Substitutions in an antibody Fv against a sulfur carrier protein

The starting design was an antibody Fv directed at the molybdopterin synthase sulfur carrier subunit from Halobacteria. All structures and binding outcomes here were computed, not measured.

Target: MDVTVYGPLRAATEAKTVEVTVDGDTVGAVITAFVDAYPRAESQLVDEGGDLRPSVRVMVDGDSADRDERVPPDATIELFPAMRGG

Starting design: VH: EVQLLESGGGLVQPGGSLRLSCAASGFTSSTGIMSWVRQAPGKGLEWVSSIHIKSGYTYYADSVKGRFTISRDNSKNTLYLQMNSLRAEDTAVYYCARQVLIDSDGPYLTFVWGQGTTVTVSS VL: QAVLTQPASLSASPGASASLTCTLRSGINVGDYFIYWYQQKPGSPPQYLLRYLSDEYKQQGSGVPSRFSGSKDASANAGILLISGLQSEDEADYYCMIVRKNRLVFGGGTKLTVL

The predicted pose of the binder on its target:
Amino acid sequence: MDVTVYGPLRAATEAKTVEVTVDGDTVGAVITAFVDAYPRAESQLVDEGGDLRPSVRVMVDGDSADRDERVPPDATIELFPAMRGG
Amino acid sequence: EVQLLESGGGLVQPGGSLRLSCAASGFTSSTGIMSWVRQAPGKGLEWVSSIHIKSGYTYYADSVKGRFTISRDNSKNTLYLQMNSLRAEDTAVYYCARQVLIDSDGPYLTFVWGQGTTVTVSS
Amino acid sequence: QAVLTQPASLSASPGASASLTCTLRSGINVGDYFIYWYQQKPGSPPQYLLRYLSDEYKQQGSGVPSRFSGSKDASANAGILLISGLQSEDEADYYCMIVRKNRLVFGGGTKLTVL
Repeated sequence: MDVTVYGPLRAATEAKTVEVTVDGDTVGAVITAFVDAYPRAESQLVDEGGDLRPSVRVMVDGDSADRDERVPPDATIELFPAMRGG
Repeated sequence: EVQLLESGGGLVQPGGSLRLSCAASGFTSSTGIMSWVRQAPGKGLEWVSSIHIKSGYTYYADSVKGRFTISRDNSKNTLYLQMNSLRAEDTAVYYCARQVLIDSDGPYLTFVWGQGTTVTVSS
Repeated sequence: QAVLTQPASLSASPGASASLTCTLRSGINVGDYFIYWYQQKPGSPPQYLLRYLSDEYKQQGSGVPSRFSGSKDASANAGILLISGLQSEDEADYYCMIVRKNRLVFGGGTKLTVL
């Protein structure tokens, strides 16, 4: 699954788009797999309870999505972290 | 630069069939969504159908479900729309559109459009 | 209950500004979506202008003049296309679009006349 990252997430990935192997079919599963692959991104995406930070945006094929929403296996995922402490 | 070219439009009687093609070039990715969007004379844009290029997952507007079939041939970078049981209300210019990542200040997701092909359904 | 509502027409003078609105249906929060804007001139396909999520996350189309800009009015639940310094060539139909539930959802379009 291709994940395109924006803002400070690019420091964690050292790339604009990365491929992530996801076990599951939800936004939450994608975020878990992404953070497992790029642990330095965790604090920019999720709080200590594992919930998405309020200012983080996840787009699935350009559609806004919550962590419980299902994603197609070849969806384009865009991650927008909070730029100002999120 | 991504370029899209539609073909296969024409005049057809109600109940007839047409197959539209959309040839794509200039891609750097084998994934994403391609779509058909139509515009009836003097009317706005109406989404018709979409396909995920790699997985082949498809989606249809209610107005065309059961009559239209979207498909692609990835070896030819070509999108198709098989239109069956055509009705007068299907008369429109048909555009294909492709979701692309454009790298201006970092990649961003947008849609590129073809020039359109005209379908006329009349007795 | 259209998902996106645009006024059918708008007129403005050369050199002035036009503010084109795209209002989302109640229950769909404008803050959650990229609002895509397209310009269409007679006999031509739609042309991508820009997309806008926030001032931090927005992208201008290649070759699109900087006098075209996007914004949002959260209290009206609306995306906004601002065209400043209007020129006669800006006379066109303008469509907003969002991607929702695996569909491309278009507004009805606004015909901008430059007097």

Numbering is sequential along each chain. Binder residues are marked VH or VL, and the rest belong to the target.

In the starting model, CDR-H2 sat against the target loop from Pro72 to Asp74, while CDR-H3 reached Tyr6, Lys16 and Asp61. VL Phe34, VL Leu53 and VL Tyr57 covered a hydrophobic patch around Met59 and Phe80. Salt bridges joined VH Asp103 to Lys16, VL Asp32 to Arg57, and VL Arg51 to Glu78.

1. VH Leu101 to Gly ranked far worse than the starting design. This CDR-H3 leucine had only grazed Thr4 and Thr17, yet the mutant could not be placed reliably on the target. Its sparse contacts suggest an indirect role, perhaps in supporting the loop's shape.

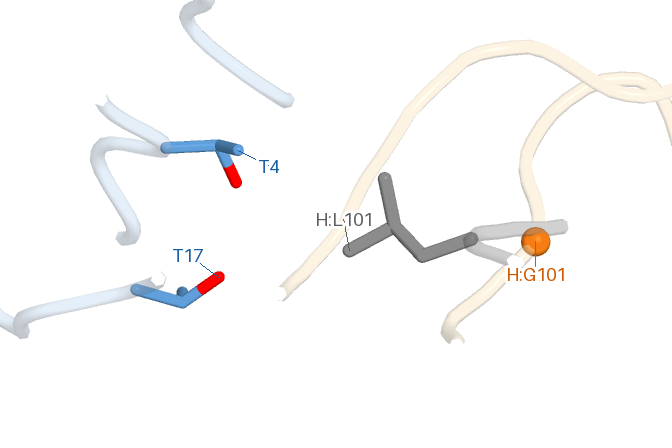
VH Leu101 to Gly overlaid on the earlier pose, with the old side chain gray, the new residue orange, and target Thr4 and Thr17 blue. Dashes in these pictures mark polar contacts in a single prediction; the discussion ignores those that don't recur across predictions.

2. VL Asn102 to Lys was predicted to bind better and became the incumbent. The CDR-L3 asparagine had brushed Asp63, and the longer lysine also reached lightly to Arg70 and Pro72. Its charge may have suited this generally acidic surface. Elsewhere, VH gained packing against Pro73, Asp74 and Thr76, while VL Tyr33 left Ser64.

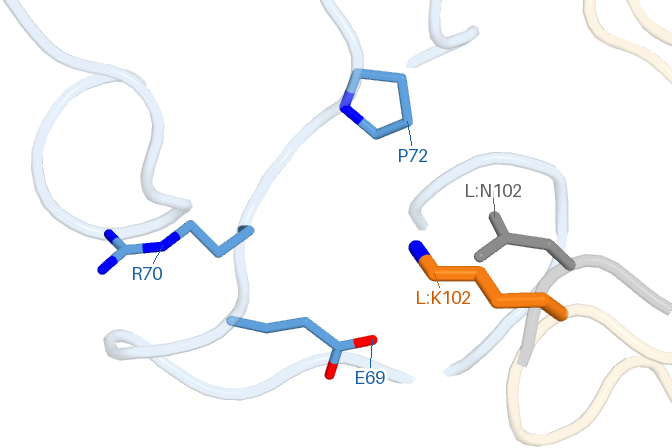
VL Asn102 to Lys, with target Glu69, Arg70 and Pro72.

3. VL Tyr36 to Trp left predicted binding about the same and was not kept. The CDR-L1 tyrosine had just reached Gly62, whereas the larger ring found no stable partner. Hydrogen bonds from VH His52 to Asp74 and VL Asp32 to Ser64 disappeared without an evident net cost.

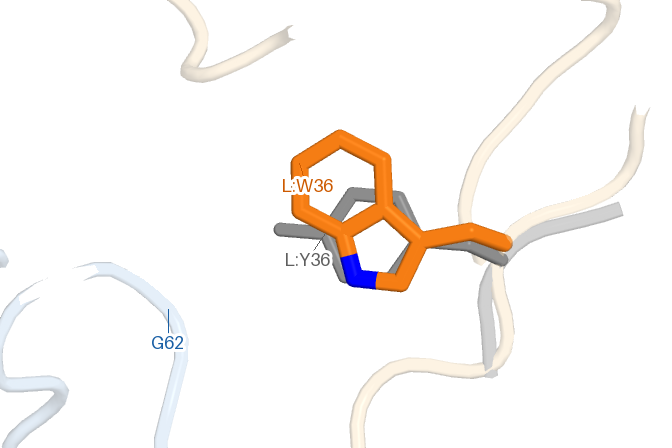
VL Tyr36 to Trp, beside target Gly62.

4. VH Leu101 to Asp was strongly disfavored by the calculation. Light contact with Thr4 and Glu78 vanished, and VH Gln99 and VH Leu109 both lost contacts with Asp61. Like glycine, aspartate removed hydrophobic bulk that may have kept CDR-H3 seated.

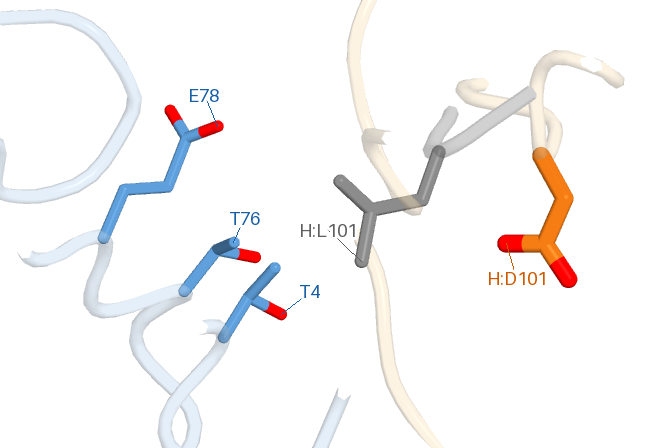
VH Leu101 to Asp, with target Thr4, Thr76 and Glu78.

5. VH Ile53 to His, together with VL Asp32 to Glu, underperformed the incumbent in silico. Either residue at VH 53 only skimmed Asp74. The longer acid at VL 32 kept the backbone hydrogen bond to Ser64 but lost the salt bridge to Arg57. Neither substitution was tested alone, so the cost could not be assigned.

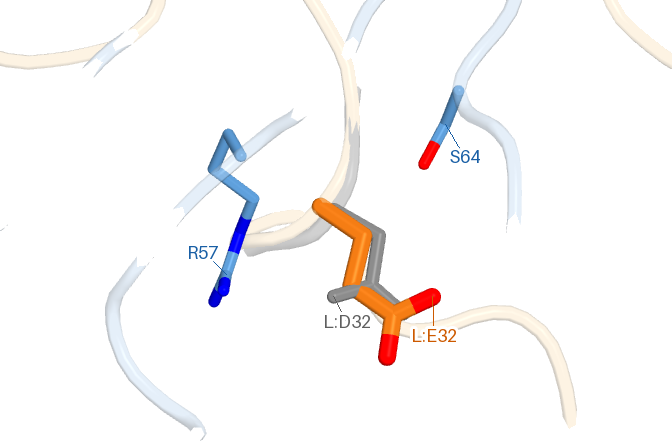
VL Asp32 to Glu, with target Arg57 and Ser64.

6. VL Arg51 to His weakened predicted binding. This framework arginine had hydrogen-bonded to Tyr6 and paired with Glu78, both on target strands. Histidine, shorter and mostly neutral, made no lasting contact, probably for lack of reach and charge. The salt bridge from VH Asp103 to Lys16 also went.

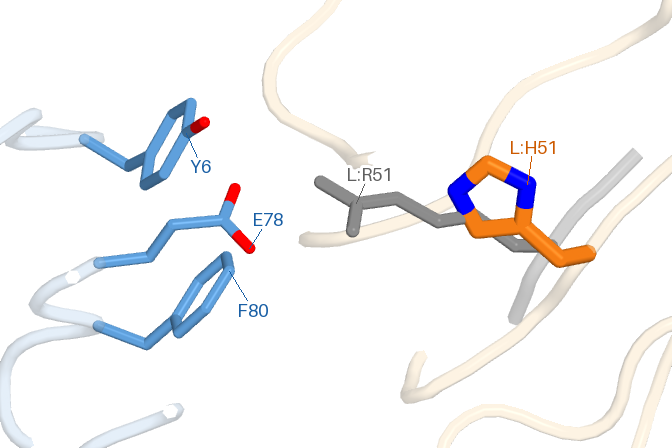
VL Arg51 to His, with target Tyr6, Glu78 and Phe80.

7. VH Gln99 to Arg ranked worse. Arginine preserved this CDR-H3 position's hydrogen bond to the Asp61 backbone and added packing there. However, VL Asp32 lost its bond to Ser64 and VL Leu53 came away from Arg57, suggesting that the larger residue disturbed the fit elsewhere.

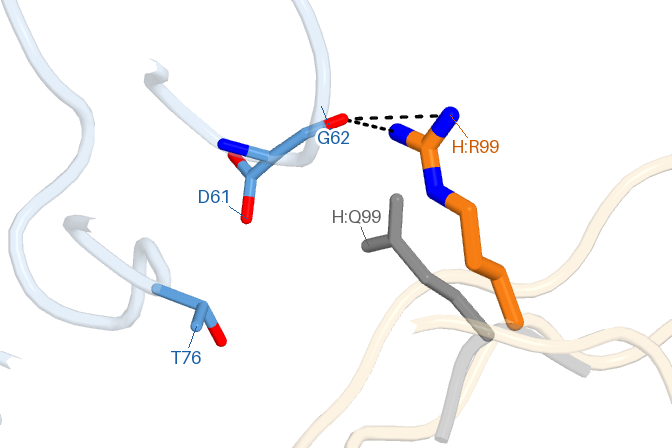
VH Gln99 to Arg, with target Asp61, Gly62 and Thr76.

8. With VH Pro107 to Leu and VL Arg51 to Phe, predicted binding was much weaker. The proline had rested on Thr4 and Lys16, its backbone bonded to Tyr6, while the arginine had engaged Tyr6 and Glu78. No dependable pose emerged. Lost loop rigidity, lost charge pairing or both could have been responsible.

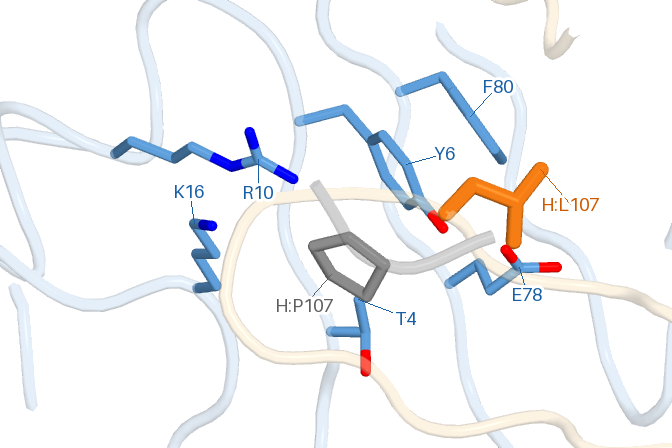
VH Pro107 to Leu overlaid on the earlier pose, with target residues including Thr4, Tyr6 and Lys16.

9. VH Thr31 to Lys plus VL Asp32 to Lys outperformed the incumbent in silico, and both were carried forward. In CDR-H1, the threonine had lain against Asp74, and the lysine formed a salt bridge with Asp2. In CDR-L1, the other lysine gave up the Arg57 salt bridge but retained the backbone bond to Ser64. Added positive charge plausibly suited the acidic target, though the separate contributions remained unknown.

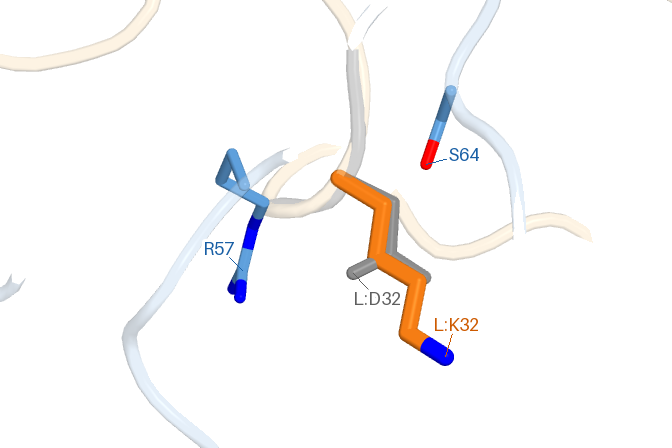
VL Asp32 to Lys, with target Arg57 and Ser64.

10. VH Gly106 to Asp ranked far better and became the incumbent. The glycine had brushed Lys16, and the aspartate made only slight contact with Tyr6 and Arg10. Its CDR-H3 neighbors, however, gained backbone hydrogen bonds: VH Ser104 to Lys16 and VH Asp105 to Arg10. Replacing a flexible glycine may have settled the loop against these basic residues.

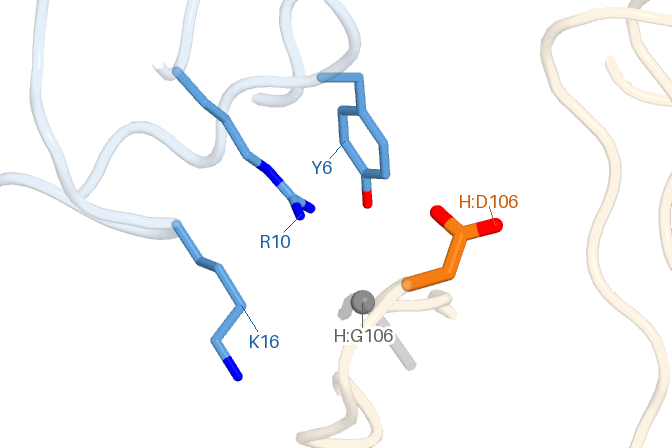
VH Gly106 to Asp, with target Tyr6, Arg10 and Lys16.

11. The mutant combining VH Tyr57 to Arg and VL Lys32 to Asp was predicted to bind far worse. The CDR-H2 tyrosine had hydrogen-bonded to Arg70 and lain across it, Pro72 and Pro73, but arginine scarcely reached Pro72. The VL reversion restored the Arg57 salt bridge and lost the Ser64 bond. Losing aromatic packing on the prolines was a plausible cost, but the reversion may also have mattered.

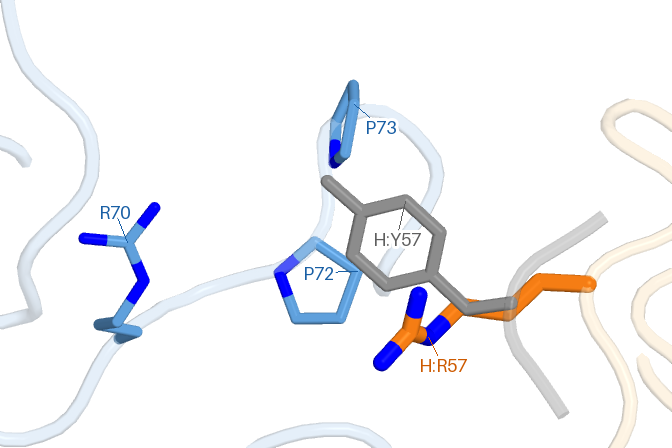
VH Tyr57 to Arg, with target Arg70, Pro72 and Pro73.

12. VL Arg51 to His, now on the updated incumbent, was again disfavored by the calculation. The bonds to Tyr6 and Glu78 disappeared as before. A new salt bridge between VH Asp106 and Arg10 apparently did not make up for them.

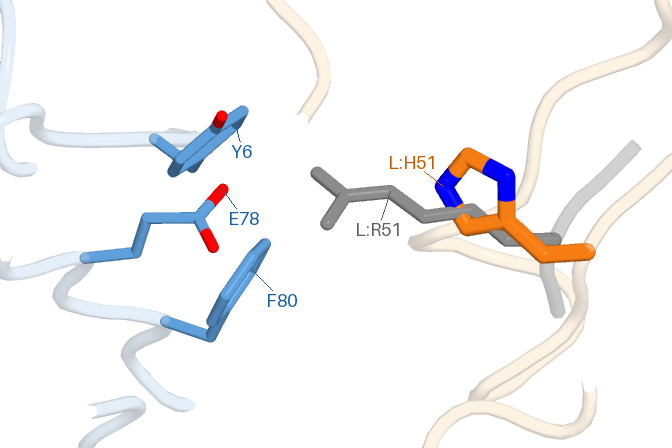
VL Arg51 to His, near target Tyr6, Glu78 and Phe80.

13. VH Asp105 to Leu with VL Tyr33 to Ser ranked about level with the incumbent, which stayed. Leucine kept the hydrogen bond to Arg10, presumably because that bond used the binder's backbone. The small serine lost the tyrosine's packing on Ser64, while VH Leu109 gained contact with Glu78.

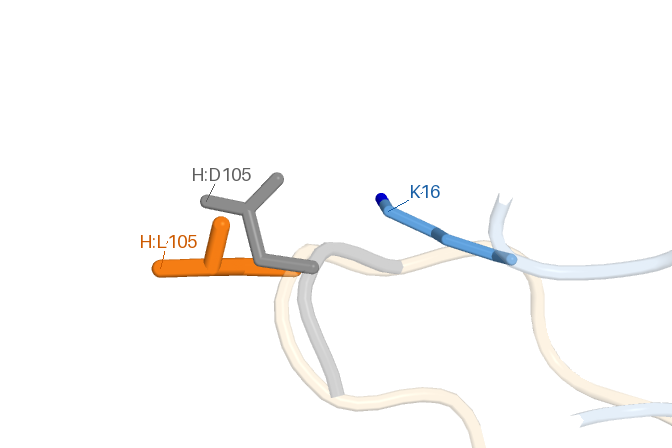
VH Asp105 to Leu, beside target Lys16.

14. VH Tyr108 to Val made little difference to predicted binding and was not retained. Both side chains only grazed Tyr6, so the aromatic ring seemed dispensable at this point in CDR-H3.

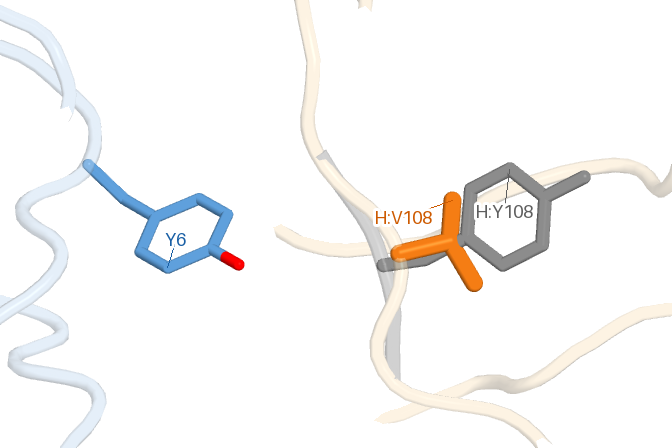
VH Tyr108 to Val, beside target Tyr6.

15. VH Gln99 to Lys and VH Leu101 to Gln together underperformed badly in silico. The original pair had bonded to the Asp61 backbone and packed against Thr4, respectively, and the mutant's placement was too uncertain to interpret. The result echoed earlier losses at both positions without separating them.

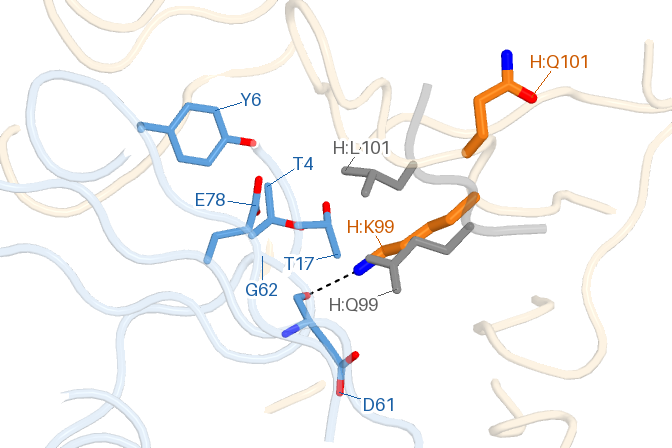
VH Gln99 to Lys and VH Leu101 to Gln overlaid on the earlier pose, with target residues including Thr4, Asp61 and Glu78.

16. VH Ser104 to Ile was predicted to bind worse. The serine's backbone bond to Lys16 was lost, and isoleucine made no persistent contact. VH Asp105 switched its backbone bond from Arg10 to Lys16, and VH Asp106 paired with Arg10, suggesting that the branched side chain rearranged the loop.

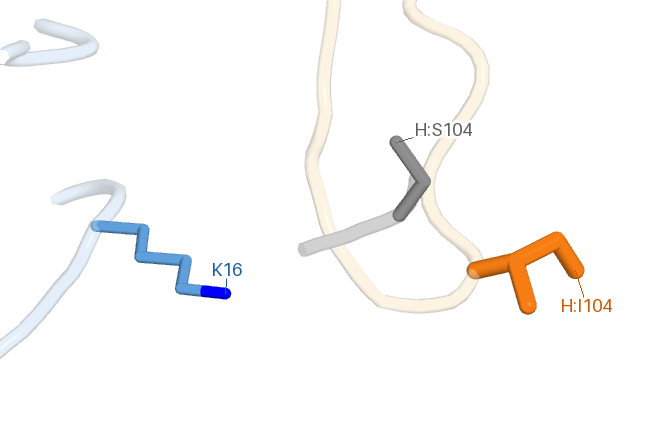
VH Ser104 to Ile, beside target Lys16.

The best design overall was mutant 10, which ranked far better than the start and had a confidently predicted interface. It carried VH Thr31 to Lys, VH Gly106 to Asp, VL Asp32 to Lys and VL Asn102 to Lys.

Final design: VH: EVQLLESGGGLVQPGGSLRLSCAASGFTSSKGIMSWVRQAPGKGLEWVSSIHIKSGYTYYADSVKGRFTISRDNSKNTLYLQMNSLRAEDTAVYYCARQVLIDSDDPYLTFVWGQGTTVTVSS VL: QAVLTQPASLSASPGASASLTCTLRSGINVGKYFIYWYQQKPGSPPQYLLRYLSDEYKQQGSGVPSRFSGSKDASANAGILLISGLQSEDEADYYCMIVRKKRLVFGGGTKLTVL

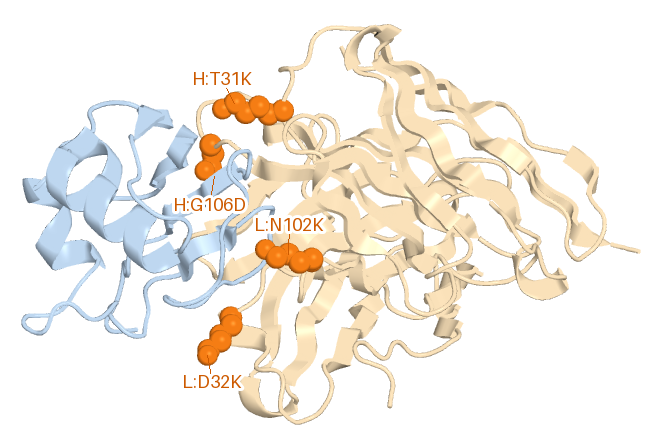
The final complex, with the target pale blue, the binder pale orange, and side chains that differ from the start as orange spheres.

Against this target, the predictions favored a CDR-H3 with glutamine at VH 99, hydrophobic leucine at VH 101, small serine at VH 104 and aspartate at VH 106, its backbone bonded to Tyr6, Arg10 and Lys16. They also favored a long, positive arginine at VL 51 facing Glu78, lysine at VL 102, and lysines at VH 31 and VL 32 as a pair. VH Tyr57 and VH Pro107 looked worth keeping, although the evidence came from double mutants. The VL hydrophobic contacts around Met59 and Phe80 persisted in the final design but were never tested by substitution.

VH 105, VH 108, VL 33 and VL 36 tolerated the changes tried. The calculations argued against glycine or polar residues at VH 101, positive residues at VH 99, isoleucine at VH 104, and giving up the arginine at VL 51.